The target is a nucleotidyltransferase domain-containing protein from Fusobacteriaceae.

Target sequence: MFGLEKRSEEELRAILILHGVEKAVIFGSRGSKKYKKTSDIDIAVFGDFTSTEINLMRWDIEESRIIYFVDLVHFEKVTDEEFKKSILEGKEFKIY

Starting nanobody, numbered sequentially along the chain: EVQLVESGGGLVQAGGSLRLSCVASGITISGDVLAWYRQPPGNERDWVATIYRDKSTSADSVKGRFTVSRDNAKNTLYLQMNSLEPEDTATYYCWDSWNDIWGQGTLVTVSS

Structure prediction before any mutation:
């Protein structure tokens, strides 16, 4: 999301770096499952990660001081083609 | 009052080394995400390196030459800078993510 509070953006970036993420995309959830949007940030991470590694990222984000509700998605586990398209149309979240 | 104070900057010849220190007062930094940034003259502030717990990473431009570390007993963040190049000339800042506090910076000038 553009206009993120700088401290939260930098903390999110650091958490992803420390978990070995090299590519991430911020996307809007409105292009996929349309039941509800309950998060402030929707972010997809790309790469060969286990479910445990993804859950550890979620845990660190939840225990952080990031002020937004973050929905973290593992792109390689997404099966819905429309959802994949919405992620791929998102904005690159520069990891460094 | 919470402060971060950088030191160790100076003038060095290309190929040389410097060690920067960032001492925190008024807070304990041991659990925080800490980073070094640099601002070259007339340019924007660029990320250099990040450390959290026992993991760290650095920008591609400095990878293999710069090492970030922390001494929790001294409440201090370090940046070891080796094989310095003129392009490394900048004001170097430390940053604590938890407190969102920056130091005032320390100038590093690398001469040809």

All structures and binding effects described here come from computation rather than experiment.

## Trial 1: R53K

R53K exchanges one positive side chain for another in the binder's CDR2, where R53 grazes target D60. It yields a binder predicted to grip about as firmly as the starting design, which remains the incumbent. The lysine brushes target E63 instead, so one marginal contact probably just replaces another.

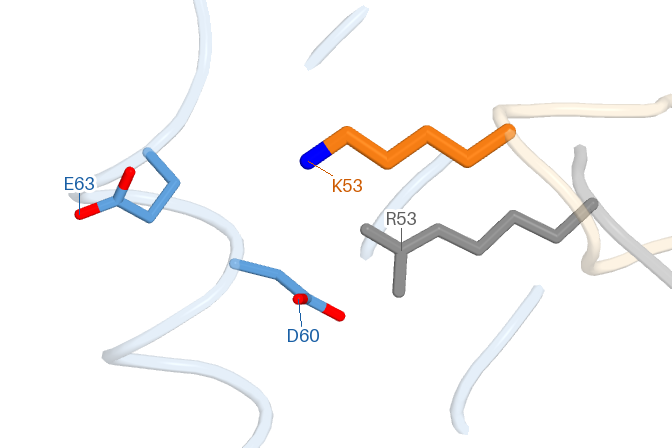
R53K near target D60 and E63, with the old side chain in gray, the new one in orange and target residues in blue. In every panel, a dashed line is a polar contact in that particular model; only those that persist from model to model count as bonds in the text.

## Trial 2: Y52T and S97T

Binder Y52 in CDR2 rests against target L18, while S97 in CDR3 skims target R7 and E11. Once Y52T and S97T are introduced, the predicted interaction weakens. The variant cannot be placed reliably on the target. Losing the aromatic ring may matter, but the two effects cannot be separated.

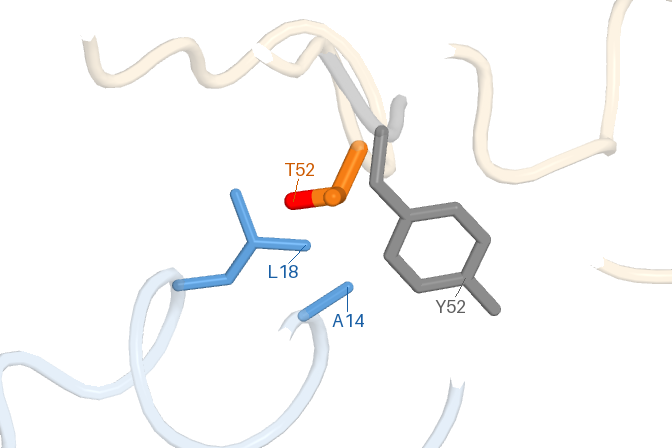
Y52T near target A14 and L18, with the variant laid onto the earlier design's pose.

## Trial 3: S97T and D100A

S97T and D100A both alter CDR3, where S97 lightly touches target R7 and E11 and D100 has no consistent partner. Their computed effect is to weaken binding. With no dependable pose, contacts offer no explanation. S97T is shared with the previous trial, making it a suspect, though it is not tested alone.

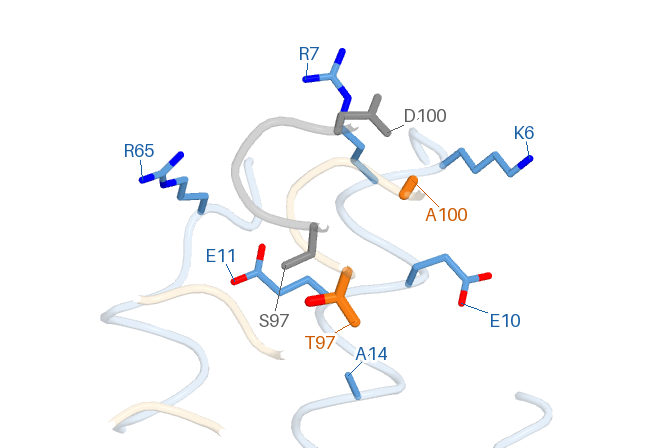
S97T and D100A with target K6, R7, E10, E11, A14 and R65.

## Trial 4: T57I and S97Y

Binder T57 in CDR2 leans on target I17, and binder S97 just reaches target R7 and E11. T57I and S97Y render the binder less potent in the prediction, and its placement becomes uncertain. Both add bulk, so crowding is plausible, but either could be responsible.

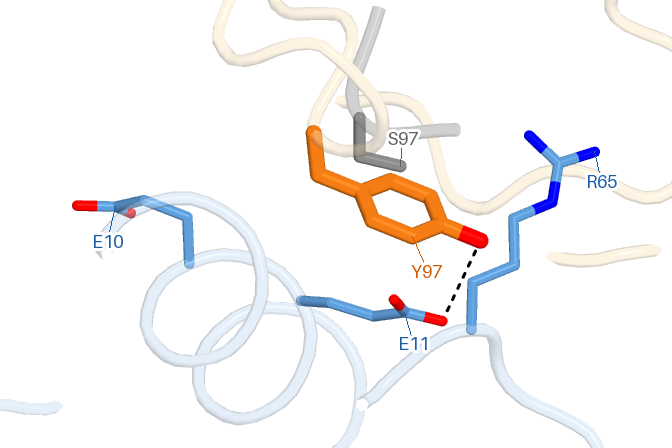
S97Y with target E10, E11 and R65.

## Trial 5: T50E

T50E puts a negative charge in CDR2, where threonine grazes target A14. The resulting binder is expected to grip less firmly than the incumbent. No reliable pose emerges, but the nearby target residues A14, I17, L18 and Y96 are largely hydrophobic. A carboxylate would probably shed water there with little compensation.

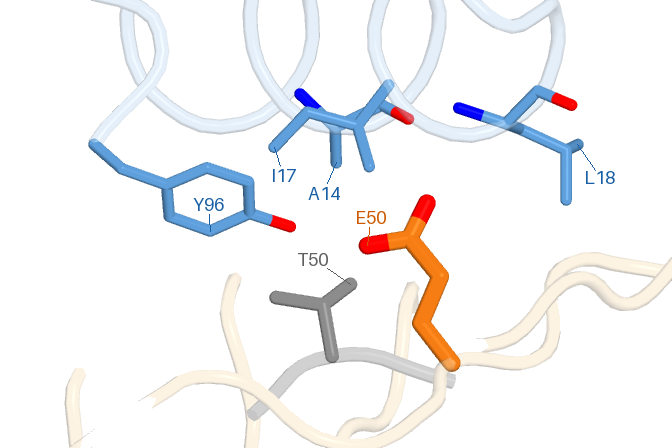
T50E with target A14, I17, L18 and Y96.

## Trial 6: V33W and W98Y

V33 in CDR1 sits against target A14. W98 in CDR3 lies on target R65 and makes a backbone hydrogen bond to target R7. Once V33W and W98Y are introduced, the modelled interaction weakens, and the pose is unresolved. Tryptophan may be too large for valine's space, although W98Y could also contribute.

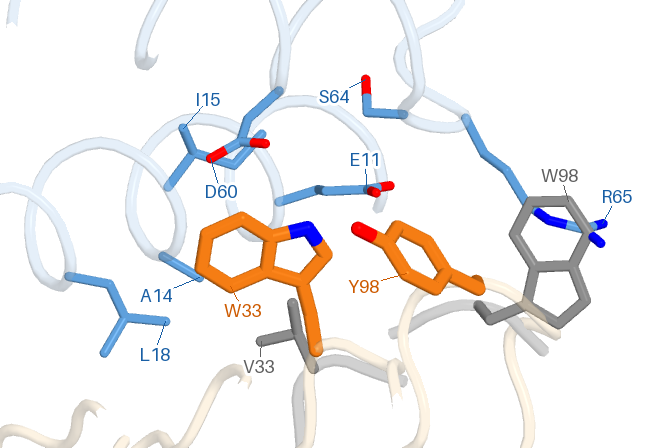
V33W and W98Y with target E11, A14, I15, L18, D60, S64 and R65.

## Trial 7: S56G and W98G

S56G removes a CDR2 side chain at the edge of target L18, and W98G removes the CDR3 side chain lying on target R65. Together they strengthen predicted binding, and the variant becomes the incumbent.

G56 still skims target L18 and G98 only brushes target R7, but binder Y52 now presses against target E11 and A14. Glycine's small size and backbone freedom may let the loops settle more closely, though neither substitution can be credited alone.

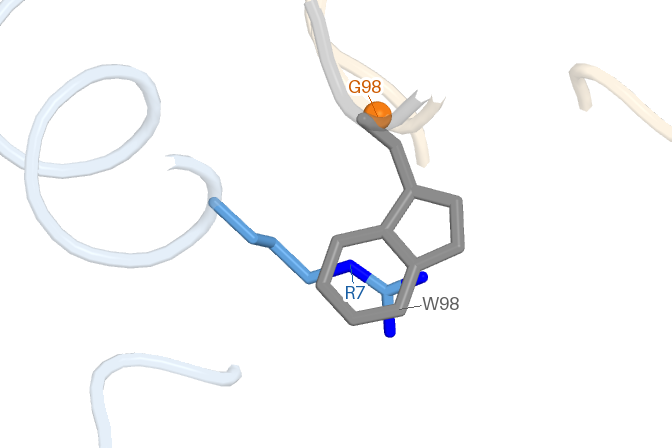
W98G near target R7, with the old binder laid onto the new pose.

## Trial 8: K55R

K55R replaces the CDR2 lysine that lies along target L18. It renders the binder less potent by prediction. The arginine forms a salt bridge with target D60, but binder G31 loses its backbone hydrogen bond to target R65, and binder Y52 leaves target A14. The new charge pair apparently does not repay the contacts given up.

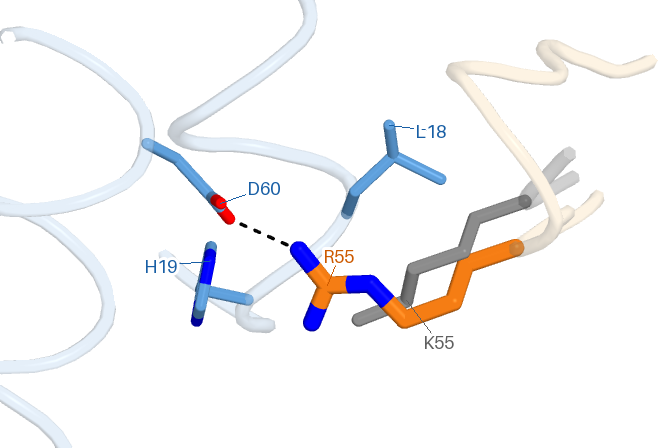
K55R with target L18, H19 and D60.

## Trial 9: W95K

W95 in CDR3 packs against target K6 and E10. What W95K does to computed binding is weaken it. The lysine finds no lasting partner, although binder N99 gains a hydrogen bond to target R7. A broad ring can cover the aliphatic stems of charged residues, which probably serves better here than a flexible positive side chain.

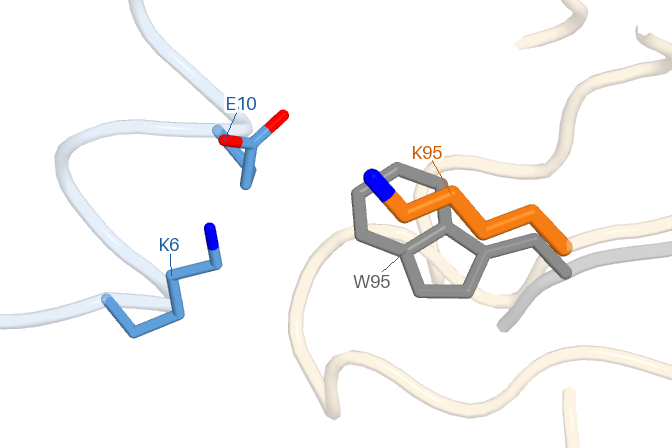
W95K with target K6 and E10.

## Trial 10: K55R and T57V

Binder K55 contacts target L18, and binder T57 contacts target I17 and L18. K55R with T57V yields a binder predicted to grip far less firmly than the incumbent.

Valine keeps threonine's packing and arginine again pairs with target D60. The losses seen with K55R alone recur, and binder Y52 also loses its hydrogen bond to target E11. The steeper decline suggests that threonine's hydroxyl is useful, at least alongside R55.

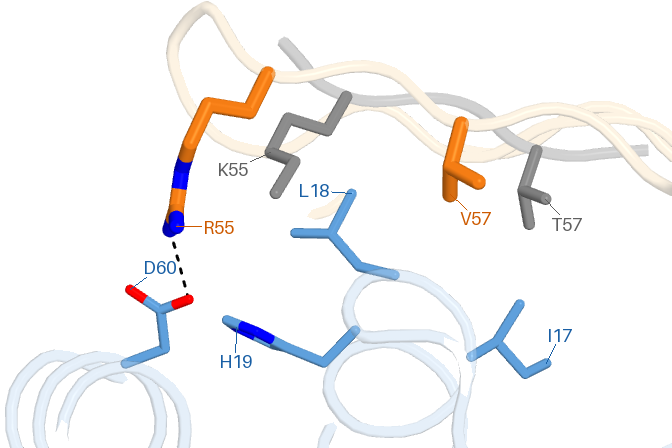
T57V and K55R with target I17, L18, H19 and D60.

## Trial 11: Y52F

Binder Y52 hydrogen-bonds to target E11 and packs against target E11, A14, I15 and L18. Once Y52F removes its hydroxyl, the predicted interaction persists at about the same strength, and the incumbent stays.

Phenylalanine retains the packing except at L18. The hydrogen bond disappears, as does a salt bridge between binder D100 and target K6. The ring therefore seems to supply most of this position's value.

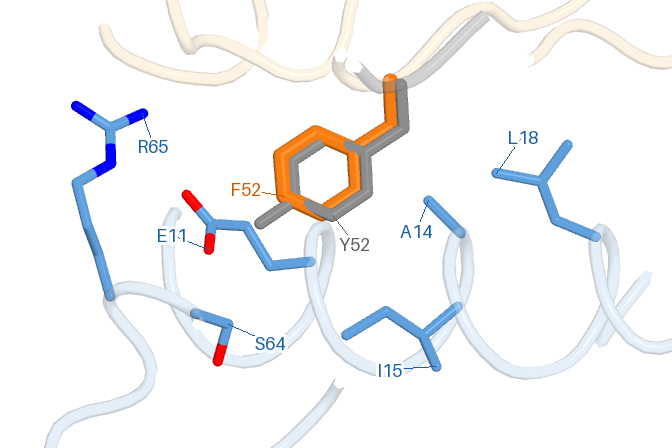
Y52F with target E11, A14, I15, L18, S64 and R65.

## Trial 12: G31D and T50V

G31 in CDR1 makes a backbone hydrogen bond to target R65, while T50 in CDR2 hardly reaches target A14. G31D and T50V render the binder far more potent in the prediction, and both are carried forward.

D31 keeps the backbone bond and V50 meets target Y96, although binder Y52 slips off target L18. Valine plausibly suits the hydrophobic patch where glutamate fared poorly, and aspartate may complement the positive charge of R65. Their separate shares are unknown.

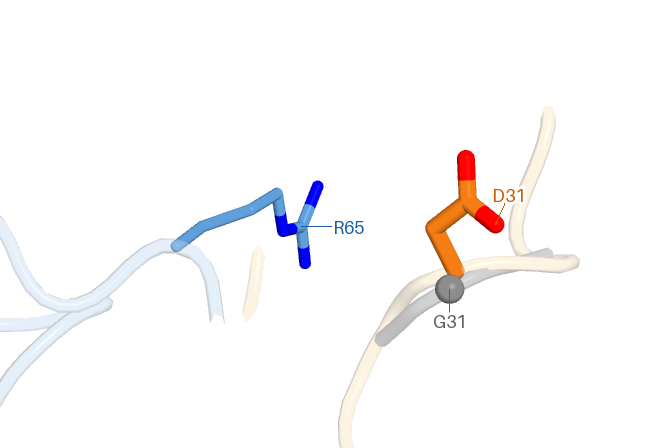
G31D beside target R65.

## Trial 13: D32Y and Y52V

D32 in CDR1 forms a salt bridge with target R65. Binder Y52 hydrogen-bonds to target E11 and covers target E11, A14 and I15. The computed effect of D32Y and Y52V is to weaken binding greatly. No trustworthy pose remains, and removing the charge, the ring or both could account for the loss.

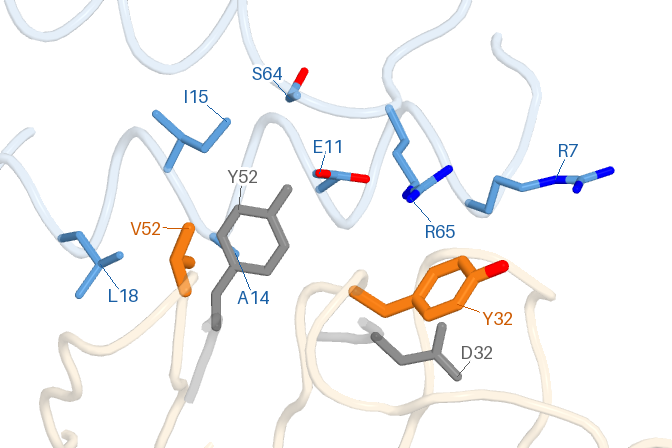
Y52V and D32Y with target R7, E11, A14, I15, L18, S64 and R65.

## Trial 14: Y52H and G98T

Y52H shrinks the binder ring facing target E11, A14 and I15. G98T adds a side chain where the binder backbone hydrogen-bonds to target R7. The pair yields a binder expected to grip much less firmly than the incumbent.

Histidine preserves tyrosine's contacts and adds target L18. T98 touches target R7 without the backbone bond, and binder W95 loses its packing on target E10. This points toward G98T, without clearing the more polar histidine.

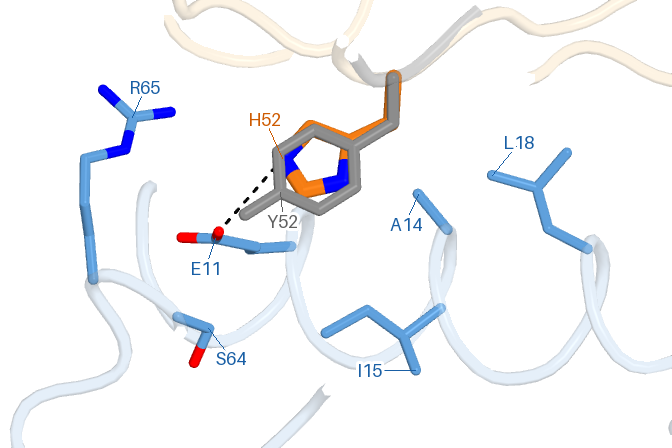
Y52H with target E11, A14, I15, L18, S64 and R65.

## Trial 15: T57A and G98A

Binder T57 rests on target I17 and L18, and binder G98 has its backbone bond to target R7. Once T57A and G98A are introduced, the modelled interaction weakens sharply.

A57 scarcely reaches either partner, A98 trades the hydrogen bond for packing on R7, and binder Y52 shifts from target A14 to L18. Even a methyl group at position 98 may disturb the loop, though the lost packing at 57 is also a candidate.

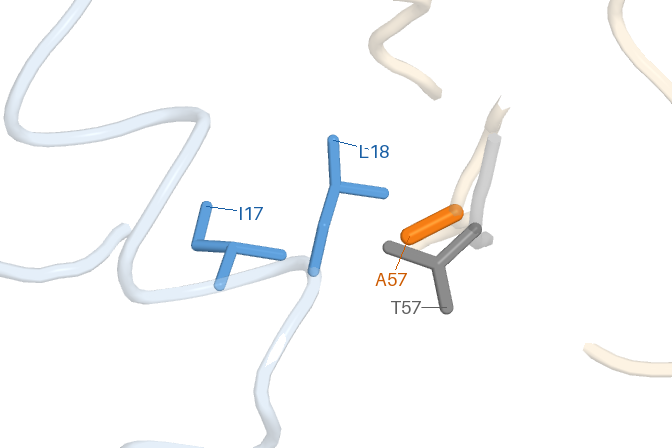
T57A with target I17 and L18.

## Trial 16: Y52W

Y52W enlarges the binder ring that contacts target E11, A14 and I15. What it does to predicted binding is strengthen it, and this variant becomes the incumbent.

Tryptophan still hydrogen-bonds to target E11 and packs against E11 and I15. It gives up target A14 but reaches target L18, D60 and S64. The wider coverage probably explains the gain.

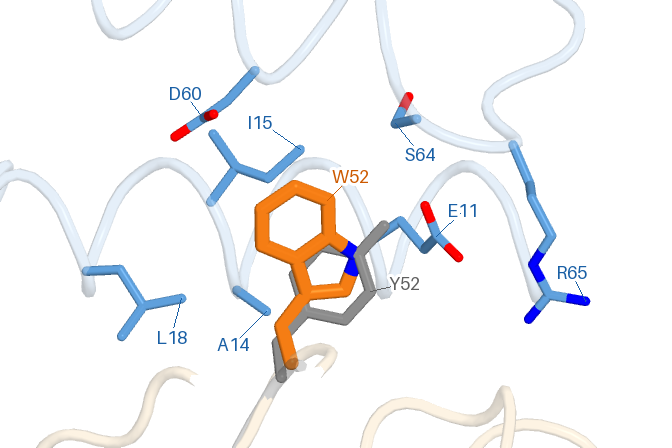
Y52W with target E11, A14, I15, L18, D60, S64 and R65.

## Trial 17: W52F

W52F replaces the binder indole that spans target E11, I15, L18, D60 and S64. It renders the binder less potent in the computation.

Phenylalanine covers only target E11, A14 and I15 and lacks the hydrogen bond. Binder W47 gains contact with target I17, and binder D60 no longer sits close to the like-charged target E22, but these changes evidently fall short. Since phenylalanine and tyrosine performed alike earlier, ring size is the likelier cause.

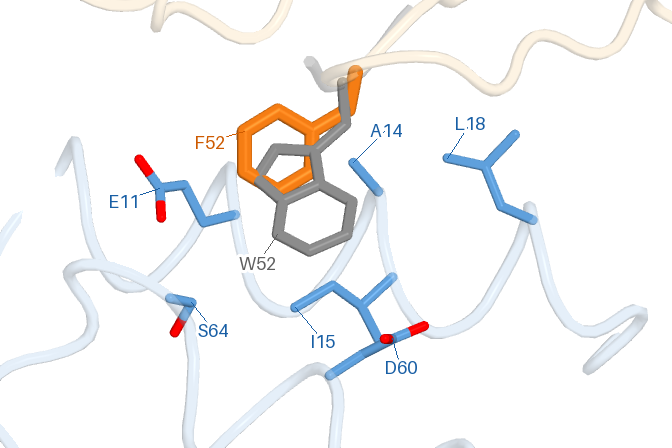
W52F with target E11, A14, I15, L18, D60 and S64.

## Trial 18: V50F

Binder V50 sits against target Y96. V50F yields a binder predicted to grip far less firmly than the incumbent.

The ring contacts target A14, I17 and L18 instead, while binder T57 loses its hold on I17. Binder D60 again parts from target E22. Phenylalanine probably crowds its neighbors, suggesting that position 50 needs a suitable size as well as hydrophobicity.

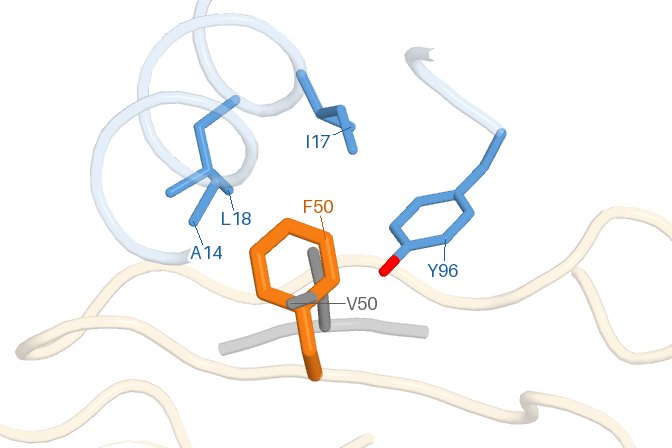
V50F with target A14, I17, L18 and Y96.

## What this target wants from a binder

The best design carries G31D, T50V, Y52W, S56G and W98G. It has a confidently modelled interface and is predicted to bind far better than the starting nanobody.

Final sequence: EVQLVESGGGLVQAGGSLRLSCVASGITISDDVLAWYRQPPGNERDWVAVIWRDKGTSADSVKGRFTVSRDNAKNTLYLQMNSLEPEDTATYYCWDSGNDIWGQGTLVTVSS

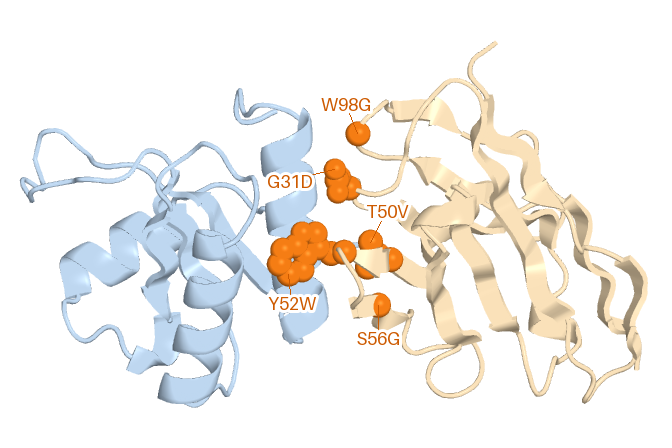
The whole final complex, with the target in pale blue, the binder in pale orange and side chains that differ from the start as orange spheres.

The predictions favor a large aromatic residue at binder position 52, with tryptophan the best of those tried, lying across the target's helical E11, I15 and L18. Around it they favor compact binder side chains: V33 against target E11 and A14, V50 against target Y96, and T57 against target I17 and L18. Binder W47, in the framework, also meets target Y96, and binder K55 lies along target L18.

In CDR1, the favored design is acidic. D32 forms salt bridges with target R7 and R65, and D31 makes a backbone hydrogen bond to R65. In CDR3, it keeps W95 and a small S97 against target E10. It has glycine at binder positions 56 and 98, though these, like D31 and V50, are supported as a pair.

The predictions argue against glutamate or a bulky ring at binder position 50, arginine at 55 and lysine at 95. With less certainty, because the substitutions come in combinations, they also discourage replacing binder D32, V33, T57 or S97, removing the ring at 52, or adding a side chain to G98.